# Tuning a minibinder against dihydrofolate reductase

The target is dihydrofolate reductase: MILSLIAAVDDSLGLGFENDLLWKNKEDLAFFKQHTNNKVCIMGRKTYESIGSPLKGRINIVLTSDKTYNPHPNALVRHNLSEVLHEFRNVPELVCIGGEQLYTTLLPLADRLYLTKVHHTFSQVDTHFPTIDEDEWSEYFYKQGTEKSKYKYTFHVYSRKAN

The starting binder has 66 residues: MDYDELNDYTDEEYEGSAFDLIKNLWAGESERTAEGFAKYVELMQRAFGFSEERAVRIMRRIVAAV

The site runs from target L29, F32 and K33, across the P54–R58 loop and nearby N37 and N38, to a hydrophobic patch of I59, L76, F88 and V91. The binder's first helix covers the F32 end, and its second and third helices reach from the loop to the patch.

Nothing here has been made or tested; all structures and binding effects are computed. Each mutant is compared with the template, the best design so far. Residues belong to the binder unless marked as the target's.

## L6N

Problem: Does L6N raise predicted binding?

Solution: It doesn't; binding is flat. In helix 1, leucine lies against target L29, F32, K33 and L55. Asparagine keeps only L55 of these, but hydrogen-bonds to the backbone of target P54 and K56. Meanwhile N7 lets go of target K56, and E5 gains a salt bridge to target R58. The new polar contacts may offset the losses. The template keeps leucine.

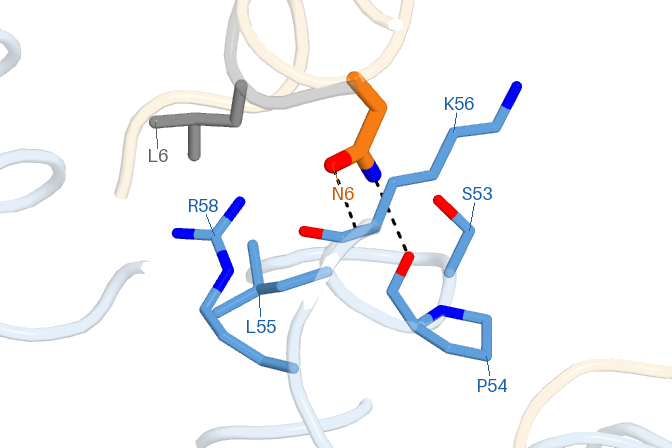
L6N beside target P54, L55 and K56, with the old side chain gray, the new one orange and target residues blue. Dashes in these pictures mark polar contacts in a single prediction; the description keeps to bonds found in a majority of the models.

## R46W

Problem: Does R46W retain, exceed or fall short of the template's predicted binding?

Solution: It falls short. R46, in helix 3, hydrogen-bonds to target N74 through its own backbone. The mutant cannot be placed reliably on the target, so poor accommodation of the bulky ring is only a guess.

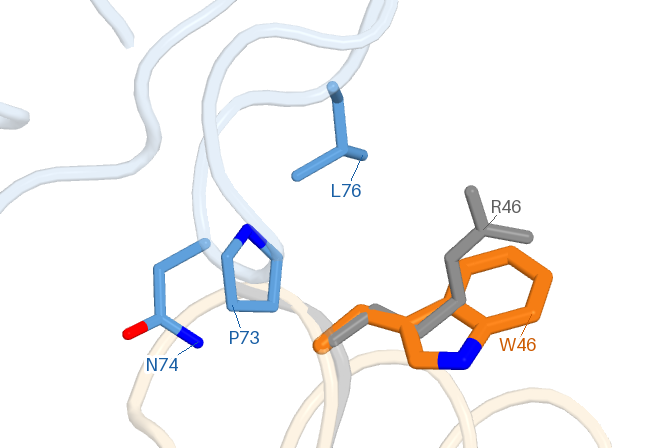
R46W near target P73, N74 and L76.

## S17R and F48I

Problem: In which direction, if any, do S17R and F48I move computed binding?

Solution: Sharply downward. In the template, S17 of helix 2 hydrogen-bonds to target N38 and touches target G57, while F48 of helix 3 rests on target G57 and I59. Arginine may crowd the loop, or isoleucine may cover less than the ring, but the mutant's pose is uncertain and neither change can be blamed alone.

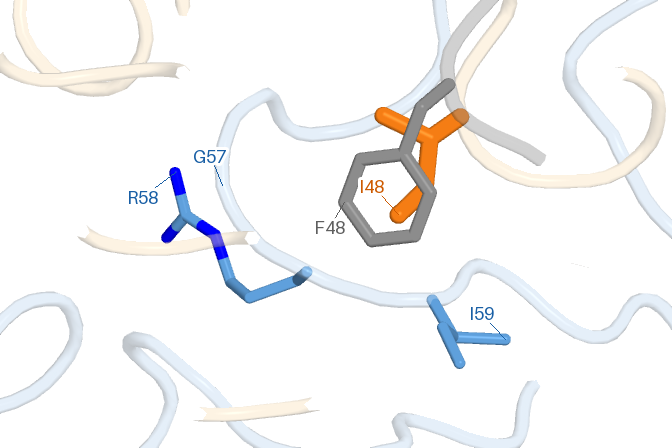
F48I beside target G57, R58 and I59.

## Y14M

Problem: Which word fits the predicted binding of Y14M, stronger or weaker?

Solution: Stronger, by a wide margin, and this mutant becomes the template. Tyrosine in helix 2 touches target K56 and G57, whereas methionine touches only K56. Among several shifts elsewhere, S17 gains a hydrogen bond to the backbone of target G57, and Y9 reaches target R58 while losing its bond to target K56. A slimmer, flexible side chain may let the helix settle better against the loop.

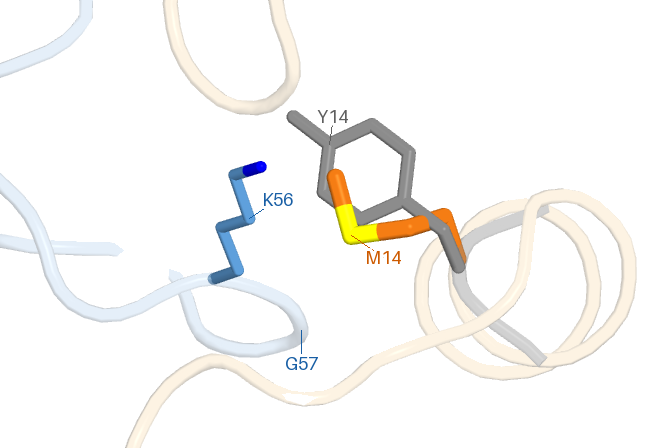
Y14M next to target K56 and G57.

## R46A

Problem: Is R46A expected to bind less or more avidly than the template?

Solution: About equally, so the template stays. Alanine preserves the hydrogen bond to target N74, which needs only the binder's backbone, and A47 regains a contact with target L76. The arginine side chain appears dispensable.

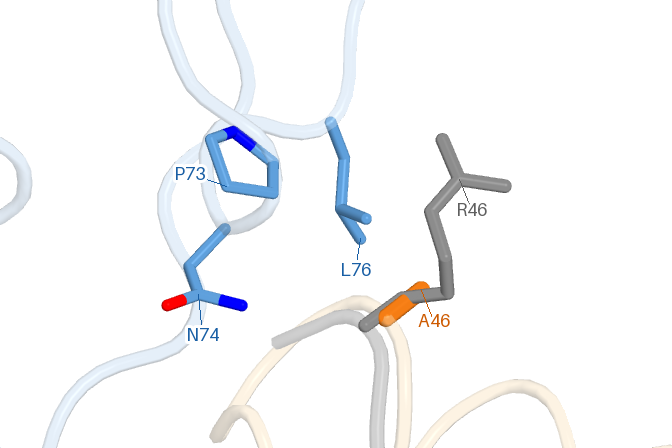
R46A near target P73, N74 and L76.

## Y9K

Problem: Suppose you might order Y9K. Is it predicted to bind better or worse?

Solution: Worse. From the loop after helix 1, tyrosine spans target K33, N37 and K56 through R58, and hydrogen-bonds to target N37. Lysine retains target K56 and G57 and bonds to target N38 instead. D8 gains a salt bridge to target K33, but S17 loses its bond to target G57. A positive charge probably sits poorly among these basic residues.

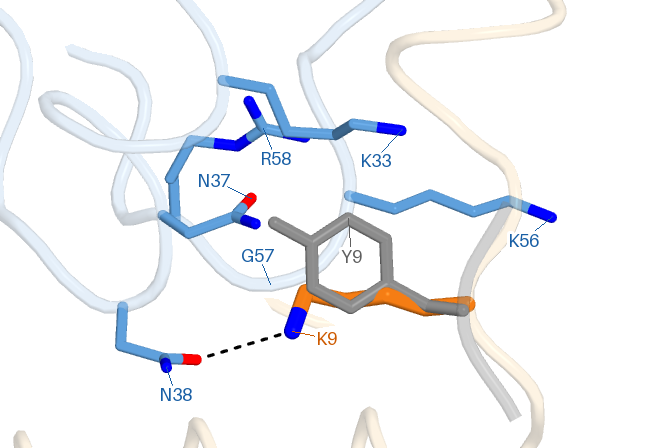
Y9K among target K33, N37, N38 and K56.

## A47E

Problem: Does A47E raise modelled binding?

Solution: It doesn't; it lowers it greatly. Alanine in helix 3 only grazes the target. Glutamate presses against target I59 and L76 and hydrogen-bonds to the backbone of target N60 and L76, while F48 loses target R58. Stripping water from a charge beside hydrophobic side chains likely costs more than the new bonds return.

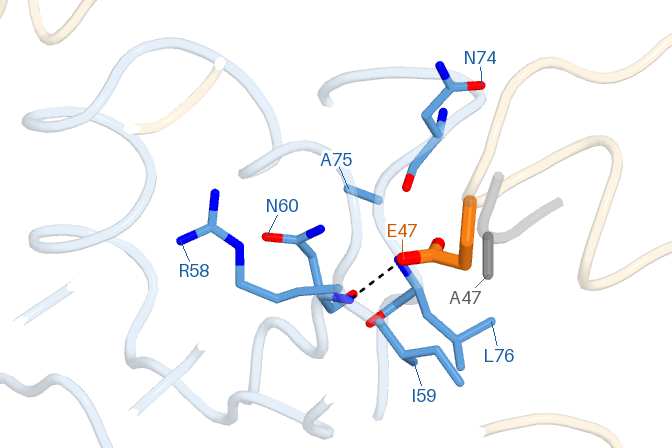
A47E beside target I59, N60 and L76.

## Y3Q and D8E

Problem: With Y3Q and D8E, does predicted binding match, exceed or fall short of the template's?

Solution: It falls short. Y3 in helix 1 leans on target I51 and S53. Glutamine hydrogen-bonds to both but gives up the ring's packing. In the following loop, D8 only skims target K33, while E8 bonds to it through the binder's backbone. Losing the ring is a plausible cause, though the two changes are not separated.

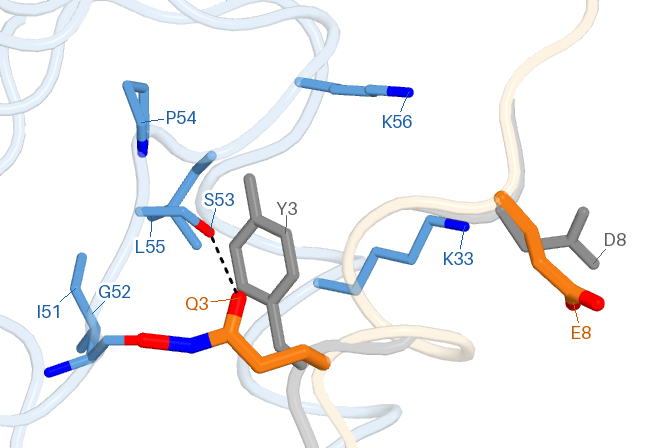
Y3Q and D8E with target K33, I51 and S53.

## L21Y

Problem: Which way, if at all, does L21Y shift predicted binding?

Solution: Steeply downward. Leucine in helix 2 nestles against target N38, K39 and I59. Tyrosine may be too large for that space, although there is no dependable model of the bound mutant to confirm it.

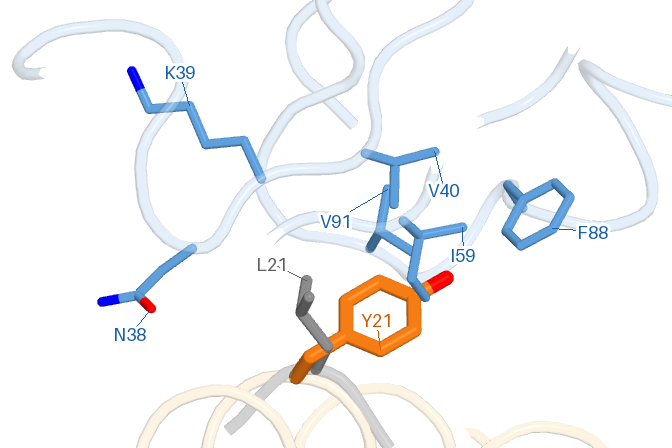
L21Y near target N38, K39 and I59.

## L25F

Problem: Is computed binding stronger or weaker with L25F?

Solution: Weaker. Leucine in helix 2 meets target F88 and V91, and phenylalanine keeps both and adds target I59. Farther away, however, Y9 loses target R58 and S17 loses its bond to target G57. The larger ring may nudge the binder out of register with the loop.

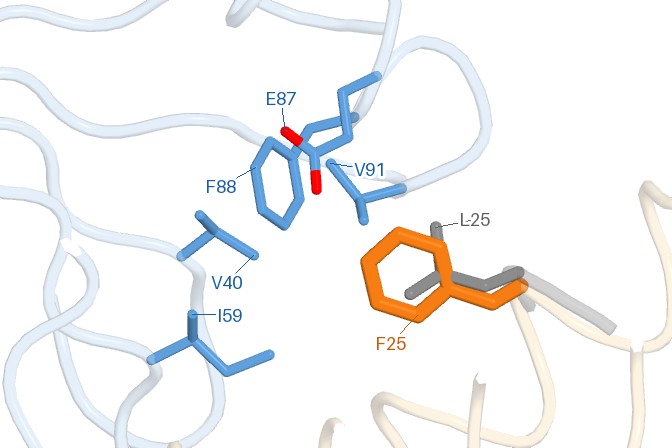
L25F among target I59, F88 and V91.

## N24S

Problem: Would you expect N24S to bind less or more avidly?

Solution: More avidly, in the prediction, and it joins Y14M in the template. Asparagine in helix 2 rests on target P92, while serine merely brushes target N90, V91 and P92. No new contact explains the gain; perhaps the smaller side chain avoids holding a polar amide against proline.

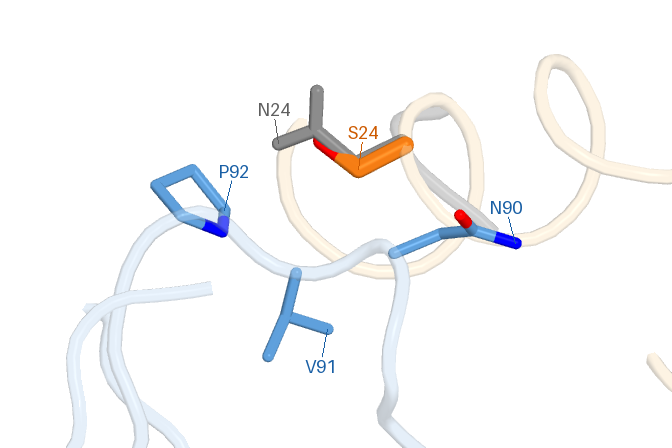
N24S beside target N90, V91 and P92.

## M14R and R46L

Problem: You are weighing an order for M14R with R46L. Is predicted binding better or worse?

Solution: Much worse. Methionine's contact with target K56 disappears, and arginine finds no lasting partner. L46 keeps the backbone bond to target N74, and N7 gains contacts with target P54 and L55. Repulsion between R14 and target K56 is plausible, but R46L may contribute too.

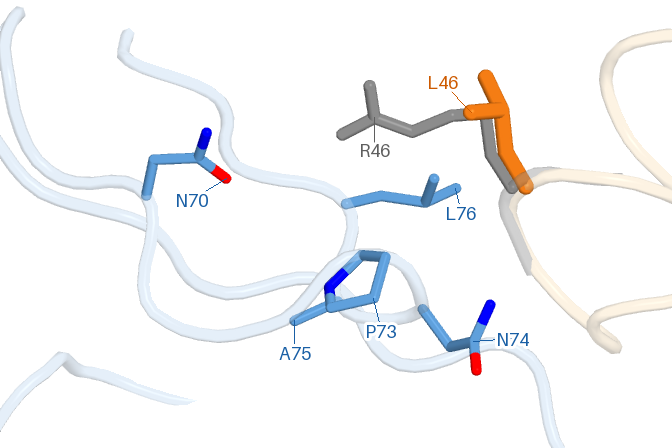
R46L near target P73, N74 and L76.

## L6R

Problem: Does L6R raise predicted binding?

Solution: It doesn't; it lowers it. Arginine keeps the contact with target F32 and the backbone bond to target R58, but trades target L29 and K33 for L55. A long, positive side chain seems ill suited to a hydrophobic spot flanked by basic residues.

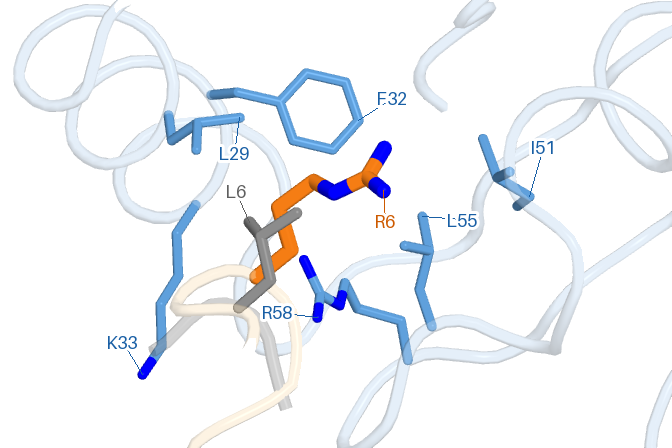
L6R among target L29, F32, K33 and L55.

## N7M and R46F

Problem: Does the mutant with N7M and R46F retain, exceed or fall short of the template's modelled binding?

Solution: It falls far short. N7 in helix 1 hydrogen-bonds to the backbone of target K56; methionine lies along target P54 through K56 without that bond. F46 adds contacts with target P73 and L76, while A47 loses target I59. The missing bond, the added bulk or both could be responsible.

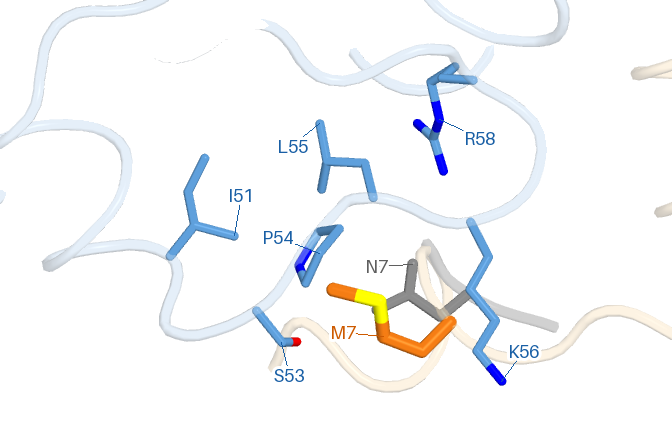
N7M alongside target P54, L55 and K56.

## M14Y and A38E

Problem: In which direction, if any, do M14Y and A38E take predicted binding?

Solution: Far downward. Tyrosine still touches target K56, but S17 loses its bond to target G57 and A47 loses target I59. Position 38, in helix 3, makes no steady contact either way. The result mirrors Y14M, which points toward tyrosine, though an effect of A38E cannot be excluded.

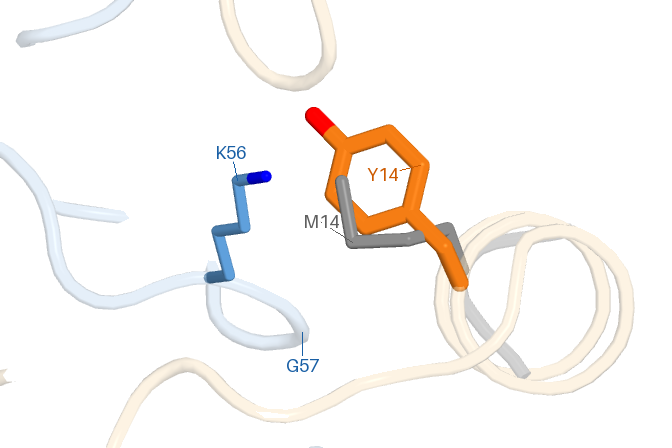
M14Y next to target K56 and G57.

## M1S and Y9T

Problem: Is predicted binding stronger or weaker with M1S and Y9T?

Solution: Neither; it is about equal, and the template stays. Neither residue at the binder's N-terminus holds the target steadily. Threonine gives up tyrosine's broad contacts and its bond to target N37, only grazing target K33 and K56. The contacts don't explain why this costs so little, and compensation by M1S remains possible.

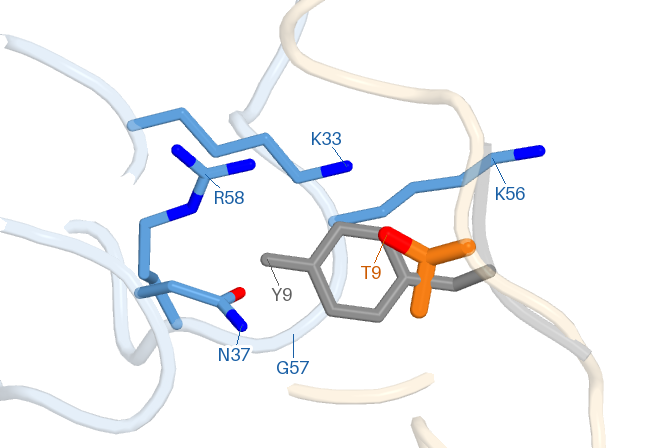
Y9T near target K33, N37 and K56.

## L21I and S30P

Problem: With L21I and S30P, is the binder modelled to bind less or more avidly?

Solution: More avidly, and both changes enter the template. Isoleucine touches target N38, K39 and I59 just as leucine does, and Y9 regains its bond to the backbone of target K56. Position 30 sits in a loop with no stable target contact. The branched isoleucine might fit more snugly, or proline might stiffen the loop; the credit cannot be assigned.

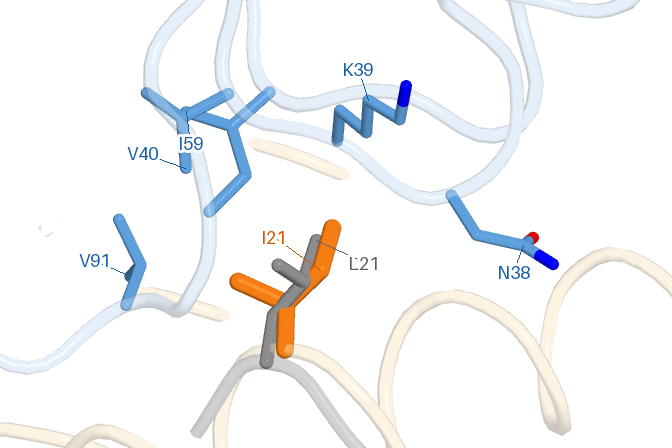
L21I beside target N38, K39 and I59.

## D2N

Problem: Before ordering D2N, should you expect better or worse binding?

Solution: Neither; the prediction is about the same, and D2 stays. Both residues barely reach target L29 from the binder's N-terminal end, so the charge here seems to matter little.

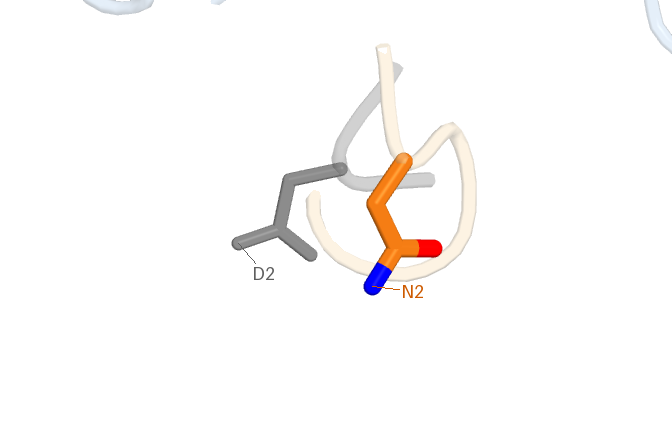
D2N, with no target residue close enough to draw.

## L6W

Problem: Does L6W raise computed binding?

Solution: It doesn't; it lowers it. Tryptophan keeps target L29, F32 and L55 and the backbone bond to target R58, but loses target K33, while N7 gains a bond to the backbone of target P54. Since asparagine is tolerated and arginine is not, size may matter more here than hydrophobicity alone.

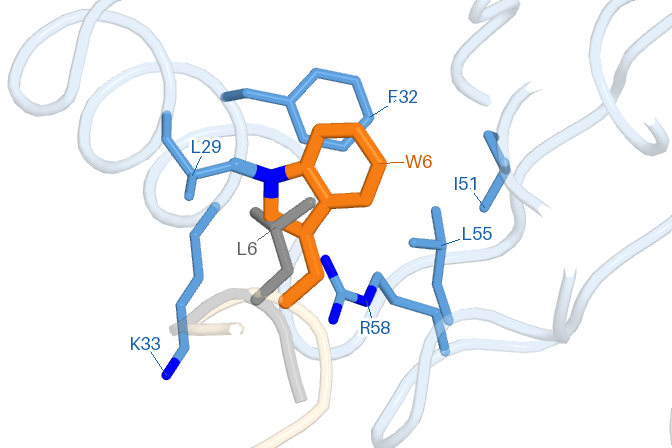
L6W among target L29, F32, K33 and L55.

## The resulting design

The best design carries Y14M, L21I, N24S and S30P: MDYDELNDYTDEEMEGSAFDIIKSLWAGEPERTAEGFAKYVELMQRAFGFSEERAVRIMRRIVAAV

It is predicted to bind far better than the starting binder, and its interface is modelled with confidence.

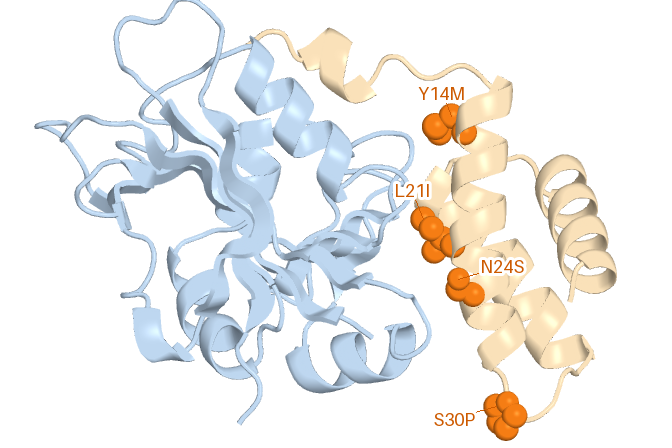
The final complex, with the target pale blue, the binder pale orange and the changed side chains as orange spheres.

## What this target wants

Along the target's P54–R58 loop, the predictions favor flexible methionine at binder position 14, against target K56. The best design also keeps N7 and S17 hydrogen-bonded to the loop's backbone, F48 over target G57 through I59, and Y3 on target I51, though these are only ever changed in pairs. Y9 makes broad contacts but may be replaceable by a small neutral residue.

Elsewhere they favor moderate size: leucine at 6 against target F32, with asparagine tolerated; isoleucine at 21 against target I59, accompanied by proline at 30; and leucine at 25 against target F88 and V91. Small residues suit 24 and 47, and position 46 appears to need only its backbone.

The predictions argue against larger aromatic rings at 6, 14, 21, 25 and 46, positive charge at 6, 9 and possibly 14, and glutamate at 47. On this surface, a side chain that touches more of the target often lowers predicted binding.